# Shaping a minibinder against corrinoid adenosyltransferase

A phenylalanine on a helix of corrinoid adenosyltransferase offered its aromatic ring to a binding partner. Beside it lay a methionine, with charged side chains around the pair and the target's N-terminal strand nearby. The starting design, a 63-residue minibinder, was modelled across both helix and strand.

Target sequence: MEVQFEKIKSNSLEKGYIQVYTGNGKGKTTAAIGLAVRAAGAGLRVFFAQFIKGMLYSEIEALERFSELITVRQYGRGCFIDKNPGQEDIEAAHHGLEDIEMIIKFEEYDVIILDEANVAVQCNLITADELLELINEKPFGTELIITGRYARKEILAVADLITEMREVKHYYQNGIQARAGIEK

Starting binder: SFEARIKAAADEIKREFGVEVAYKAPPDPQIYVKSGKEIFIARFTEETLQQGKDLIVKSLREQ

The two are predicted to dock like this:
Amino acid sequence: MEVQFEKIKSNSLEKGYIQVYTGNGKGKTTAAIGLAVRAAGAGLRVFFAQFIKGMLYSEIEALERFSELITVRQYGRGCFIDKNPGQEDIEAAHHGLEDIEMIIKFEEYDVIILDEANVAVQCNLITADELLELINEKPFGTELIITGRYARKEILAVADLITEMREVKHYYQNGIQARAGIEK
Amino acid sequence: SFEARIKAAADEIKREFGVEVAYKAPPDPQIYVKSGKEIFIARFTEETLQQGKDLIVKSLREQ
Repeated sequence: MEVQFEKIKSNSLEKGYIQVYTGNGKGKTTAAIGLAVRAAGAGLRVFFAQFIKGMLYSEIEALERFSELITVRQYGRGCFIDKNPGQEDIEAAHHGLEDIEMIIKFEEYDVIILDEANVAVQCNLITADELLELINEKPFGTELIITGRYARKEILAVADLITEMREVKHYYQNGIQARAGIEK
Repeated sequence: SFEARIKAAADEIKREFGVEVAYKAPPDPQIYVKSGKEIFIARFTEETLQQGKDLIVKSLREQ
């Protein structure tokens, strides 16, 4: 295989902030995807890291159409993980931390989205201290978005914007089936 | 070892040019260099490590 070589001009926002999307309601990942698309529309480079598989295949396919500006990487396996994760799940999550640390160090992206990182902490795939280290290393001009229910207090304490998605009403109680493009 | 060779190459670039350098070990071997606002990334195999290093060095000299 030949050498793959890239030259990239470092880009930055004038100032980037820390956003947390949490809560038990629907919309956390969808909001992060919407931000990724908006940022790409403005010419910003977006890194979308998924720590727990929560993004539908159709969403992944749609985002691939933005592949010049949105990079999607999945660091989780394809199932729910309880608080006793297997070694392979832990290794996958830590490969994600390593990739993100390199991206942060070299300012490769303007917007970094850590999808389900709060859940990854809750499930003991990564520690809260490891997530805080990434937050503390964030470049001045990079926007960092952290999603997932169960956001830890120490993560919330460093956030500049916090959005809580609360479930108020849901149609699952009435037997409504999942529909392609909407729930699945 | 292959990883030791990657580290040696990264260290040589850092010493010669005074730039920020990082690397990744197998199974995804890479060298990342930041020089001002430019970022150079080389992905290589054990057989092409020197080619990757040479491309980075050439790019740094062209600045």

Every structure and every verdict on binding here came from computation, and none from measurement.

The binder's first two strands lay against the target's Met102 and Phe106, while its third strand formed backbone hydrogen bonds with the target's Gln4, Glu6 and Ile8. Its second helix covered the target's Val3 and Phe5. Each mutant was made from, and compared with, the best design up to that point, called the parent sequence.

## The binder's second strand and flanking loops

Against the parent sequence, tyrosine 32 to arginine likely won on binding. On the binder's second strand, the tyrosine had rested on the target's Met102 and Phe106. Arginine kept those contacts and added a salt bridge to the target's Glu108. Its long, charge-tipped side chain probably suited this border between greasy and acidic surface. The mutation was carried forward.

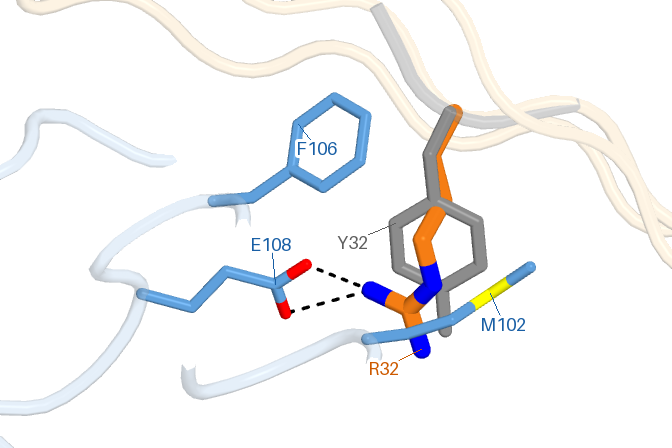
Tyrosine 32 to arginine, with the old side chain in gray, the new one in orange, and the target's Met102, Phe106 and Glu108 in blue. Dashes in these pictures mark polar contacts in a single prediction; the text counts only contacts that most of the models share.

According to the structural model, proline 27 to tyrosine together with aspartate 28 to glutamate increased binding. Both sat in the loop after the binder's first strand. The proline had made no lasting contact, whereas tyrosine lay against the target's His95. Glutamate, one carbon longer than aspartate, reached a salt bridge with the target's Arg73, although it remained near the like charge of the target's Asp99. Either mutation could have helped, and both joined the parent sequence.

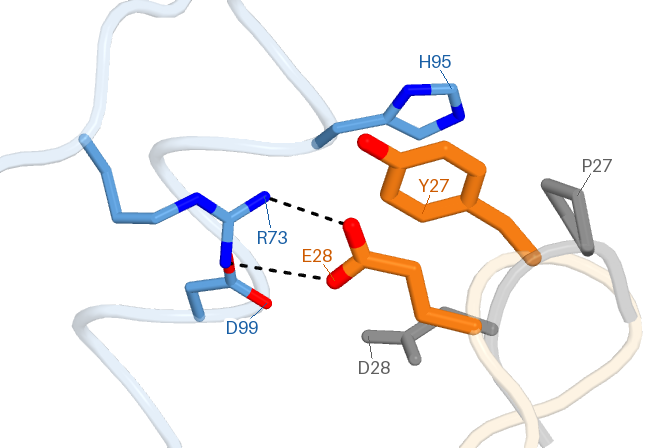
Proline 27 to tyrosine and aspartate 28 to glutamate, with the target's Arg73, His95 and Asp99.

Lysine 34 to aspartate, combined with lysine 37 to valine, was likely very detrimental to binding. On the binder's second strand, Lys34 had leaned on the target's Phe106 and paired with its Glu107, while Lys37, in the next loop, had made a backbone hydrogen bond with the target's Ser10. The mutant could not be placed reliably on the target, so its contacts were unknown. Repulsion between the new aspartate and Glu107 was one possible cause. The pair was dropped.

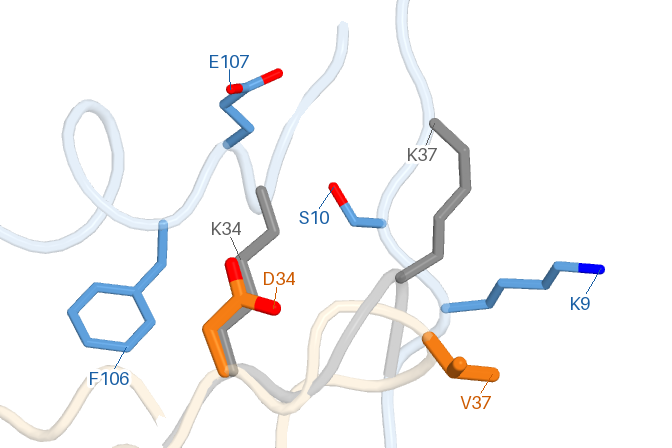
Lysine 34 to aspartate and lysine 37 to valine, laid onto the parent's pose beside the target's Lys9, Ser10, Phe106 and Glu107.

With arginine 32 to methionine, predicted binding weakened sharply. Methionine still touched the target's Met102 and Phe106 but could not form the salt bridge to its Glu108. Since tyrosine had also fared worse than arginine with those same hydrophobic contacts, the positive charge appeared to be what set arginine apart. Arg32 stayed.

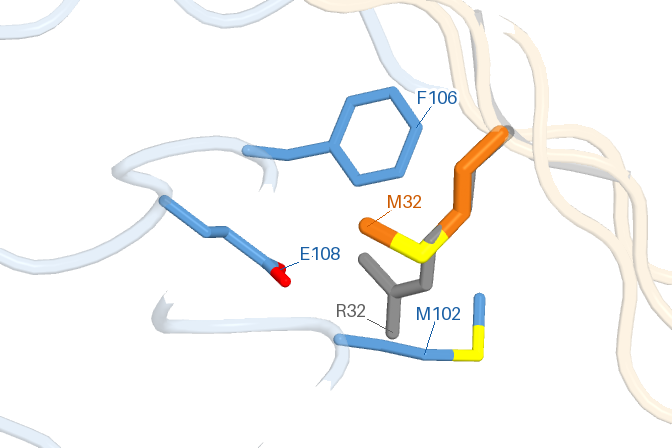
Arginine 32 to methionine, with the target's Met102, Phe106 and Glu108.

## The binder's second helix and first strand

The mutant carrying glutamine 51 to glutamate and serine 59 to alanine paralleled the parent sequence in predicted binding. Both positions lay on the binder's second helix. Glutamate sat against the target's Val3 as glutamine had, and alanine settled on the target's Phe5, where serine had only grazed Phe5 and Lys7. These modest changes found no new polar partner, and neither was kept.

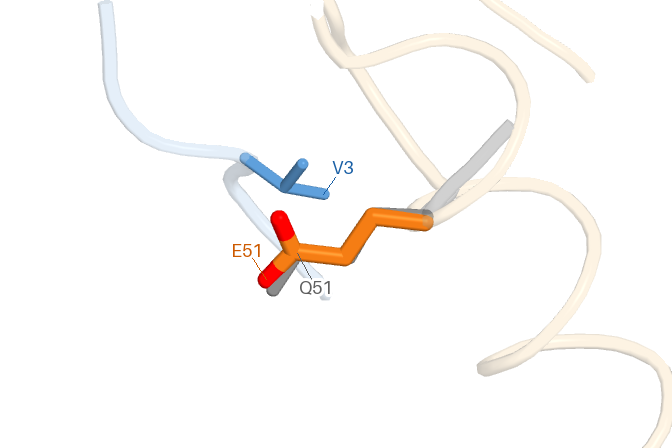
Glutamine 51 to glutamate, with the target's Val3.

Once the binder acquired alanine 22 to glutamine, the complex was predicted to be more stable. On the binder's first strand, alanine had touched only the target's Phe106 in the parent sequence. Glutamine lay across both Phe106 and Met102, and made a hydrogen bond to the backbone of Met102. A few neighbouring contacts loosened, including that of the binder's Arg32 with Phe106, but the added reach and polar anchor seemed to outweigh them. This mutant became the parent sequence.

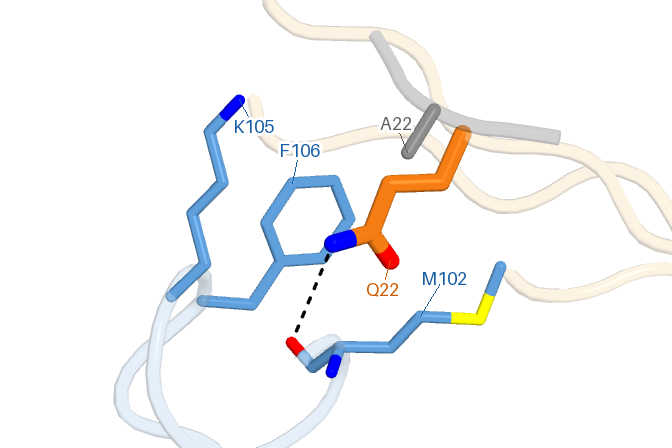
Alanine 22 to glutamine, with the target's Met102, Lys105 and Phe106.

Set against the parent sequence, lysine 24 to phenylalanine likely lost on binding by a wide margin. This first-strand lysine had formed a salt bridge with the target's Asp99 and rested on its Met102, despite the like charge of its Arg73 nearby. Phenylalanine gave up both interactions and pressed a nonpolar ring against Arg73 and Asp99, probably a poor trade on such charged surface. The binder's Gln22 also lost its hydrogen bond. Lys24 was retained.

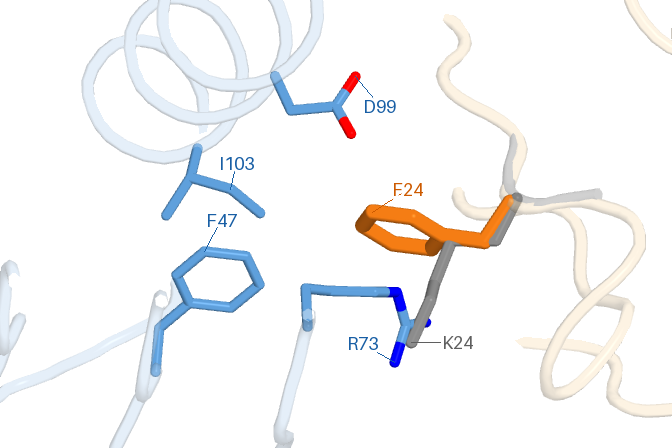
Lysine 24 to phenylalanine, with the old binder laid onto the new pose beside the target's Phe47, Arg73, Asp99 and Ile103.

In the structural model, threonine 48 to leucine with leucine 55 to isoleucine left binding essentially unaffected. In the loop before the binder's second helix, threonine had touched the target's Val3, whereas leucine met its Met1 and Glu2. On the helix, isoleucine covered the target's Val3 and Phe5 as leucine had, though the binder's Gln51 lost touch with Val3. The packing seemed rearranged more than enriched, and the parent sequence stood.

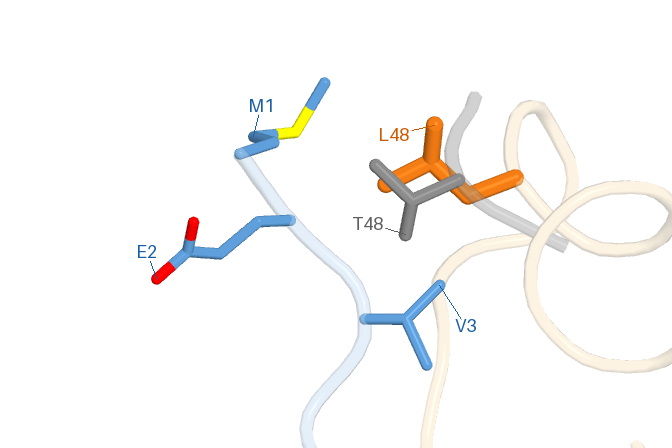
Threonine 48 to leucine, with the target's Met1, Glu2 and Val3.

Glutamine 22 to tryptophan was likely highly detrimental to binding. Tryptophan still lay on the target's Met102 and Phe106, but the hydrogen bond to the Met102 backbone disappeared, as did the contact between the binder's Lys24 and Met102. A salt bridge from the binder's Lys34 to the target's Glu107 did not compensate. Taken with alanine's showing, this suggested that the position rewarded a slender hydrogen-bonding side chain more than sheer size. Gln22 stayed.

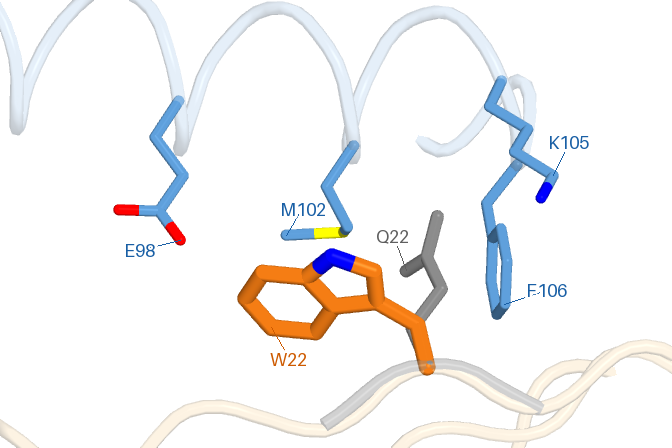
Glutamine 22 to tryptophan, with the target's Glu98, Met102, Lys105 and Phe106.

## The paired strands and their surroundings

With glutamate 28 to aspartate and arginine 43 to histidine, predicted binding weakened. The shorter acid in the binder's loop lost its salt bridge to the target's Arg73 yet stayed near its Asp99. On the third strand, histidine kept the backbone hydrogen bond to the target's Gln4 and leaned on that residue, but lacked arginine's salt bridge to the target's Glu6. Either loss might have been responsible, and both mutations were discarded.

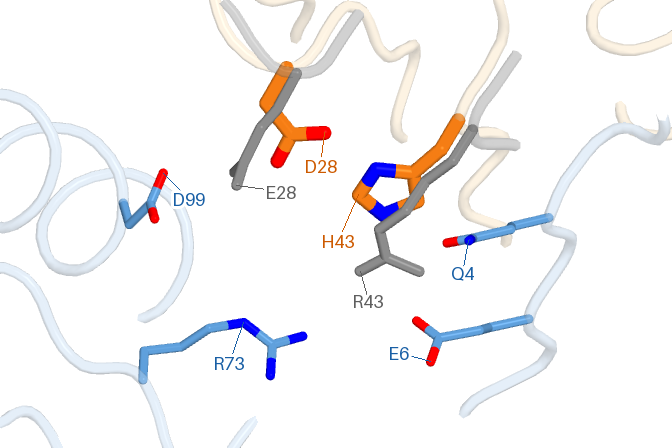
Glutamate 28 to aspartate and arginine 43 to histidine, with the target's Gln4, Glu6, Arg73 and Asp99.

The mutant bearing tyrosine 23 to lysine and lysine 37 to tyrosine greatly underperformed the parent sequence in predicted binding. On the binder's first strand, position 23 only brushed the target's Met102, before and after. In the loop, Tyr37 preserved the backbone pairing with the target's Ser10 and added further hydrogen bonding to it. The contacts did not explain the decline, and the pair was set aside.

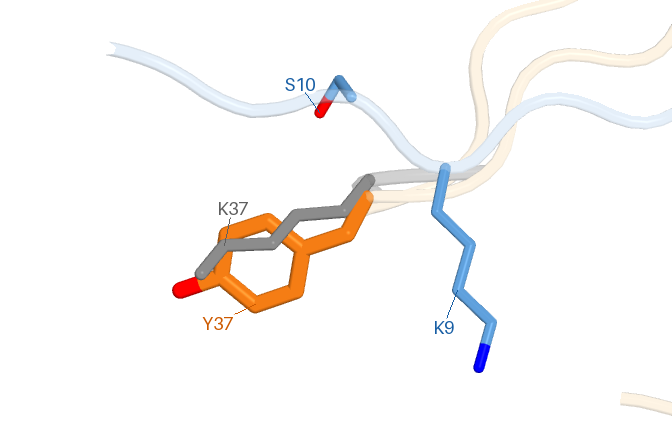
Lysine 37 to tyrosine, with the target's Lys9 and Ser10.

When the binder acquired phenylalanine 40 to leucine and glutamine 51 to phenylalanine, the complex was expected to be less stable. On the third strand, leucine still met the target's Phe5 and Lys7, and on the second helix the new ring still met its Val3. The binder's Ile39, however, lost its side-chain contact with the target's Ile8. Leucine may have filled the space less well, but the two mutations were not separated. Neither was adopted.

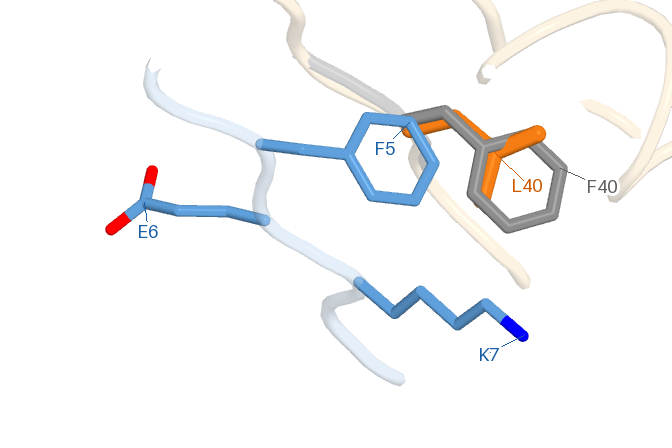
Phenylalanine 40 to leucine, with the target's Phe5, Glu6 and Lys7.

Against the parent sequence, alanine 42 to leucine likely lost heavily on binding. This third-strand alanine had scarcely reached the target's Gln4 and Phe5, whereas leucine pressed on its Val3 and Phe5. More hydrophobic contact would ordinarily help, so the new contacts alone did not account for the result. Perhaps the larger side chain crowded the paired strands. Ala42 remained.

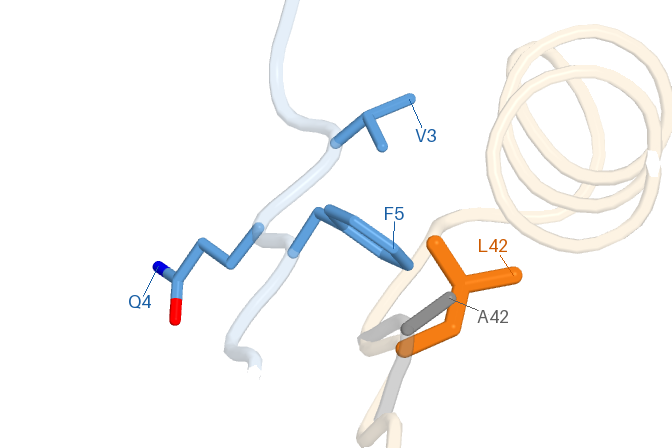
Alanine 42 to leucine, with the target's Val3, Gln4 and Phe5.

According to the model, glutamate 62 to asparagine left binding about where it was. Near the end of the binder's second helix, glutamate had only skimmed the target's Lys7, and asparagine made no persistent contact. The position was probably too peripheral to matter much, and the mutation was not kept.

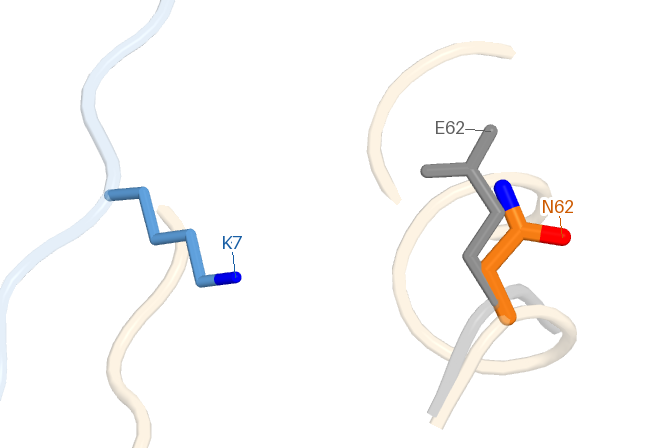
Glutamate 62 to asparagine, with the target's Lys7.

Alanine 42 to tyrosine was likely severely detrimental to binding. Like leucine, tyrosine reached the target's Val3 and Phe5, but now the binder's Thr48 came off Val3 and its Leu55 came off Phe5. A new salt bridge between the binder's Glu38 and the target's Lys7 did not rescue it. Both larger residues had fared poorly, suggesting little spare room at this position, and alanine was retained.

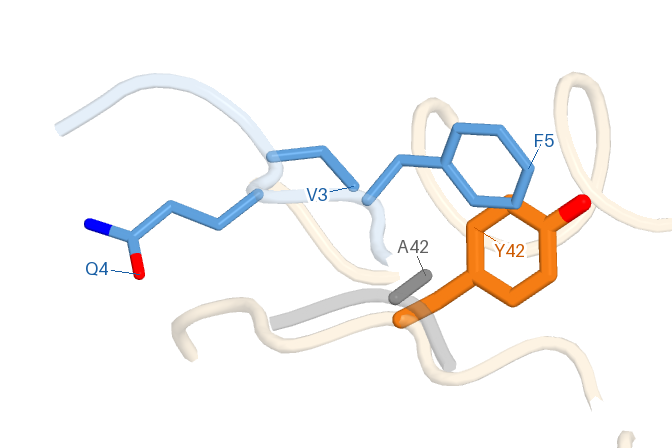
Alanine 42 to tyrosine, with the target's Val3, Gln4 and Phe5.

With glutamate 28 to alanine, predicted binding fell. Alanine made no steady contact from the binder's loop, removing both the salt bridge to the target's Arg73 and the unfavorable closeness to its Asp99. This single mutation suggested that the attraction outweighed the repulsion, consistent with the earlier mutants that changed this position. Glu28 stayed.

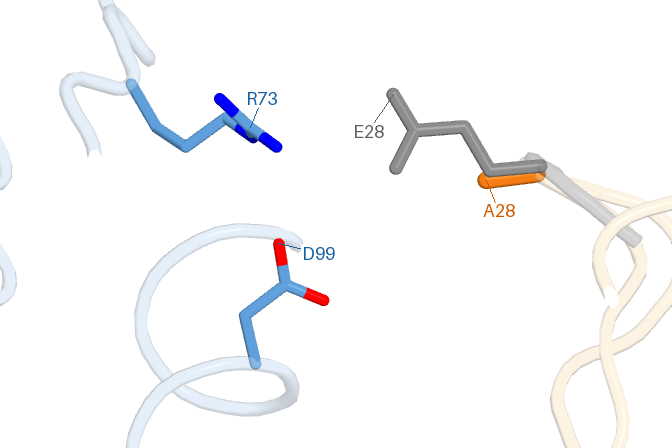
Glutamate 28 to alanine, with the target's Arg73 and Asp99.

## The interface as a whole

The best design carried alanine 22 to glutamine, proline 27 to tyrosine, aspartate 28 to glutamate and tyrosine 32 to arginine. It was predicted to bind far better than the starting design, with a confidently modelled interface.

Final binder: SFEARIKAAADEIKREFGVEVQYKAPYEPQIRVKSGKEIFIARFTEETLQQGKDLIVKSLREQ

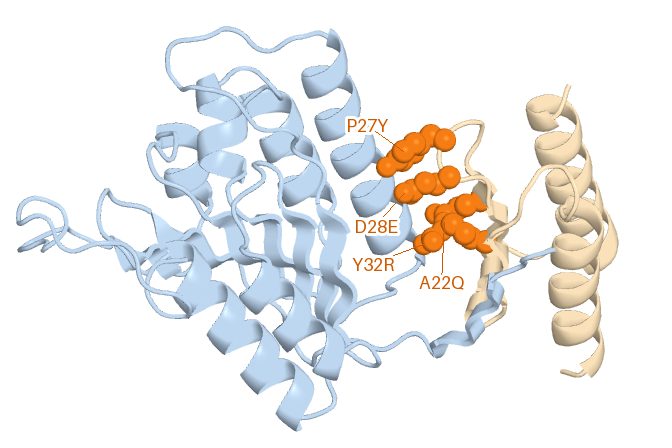
The final complex, with the target in pale blue, the binder in pale orange, and side chains that differ from the start as orange spheres.

Around the target's Met102 and Phe106, the predictions favored long binder side chains that packed along their length and ended in a matched polar group. Gln22 reached the target's Met102 backbone, Lys24 its Asp99, and Arg32 its Glu108. In the binder's loop they favored an acid at position 28 long enough to reach the target's Arg73. The neighbouring Tyr27 rested on the target's His95 and hydrogen-bonded to Arg73, though its contribution was never isolated.

Along the target's N-terminal strand, the favored design kept backbone pairing through binder positions 37, 39, 41 and 43, hydrophobic cover from Phe40 and Leu55, and a small alanine at 42. The mutations tried at 48, 55, 59 and 62 brought no predicted gain, while those at 34, 37, 40 and 43 came only in losing pairs and called for caution. Above all, the predictions argued against adding bulk at position 42, or replacing the polar side chains at 22, 24, 28 and 32 with hydrophobic ones.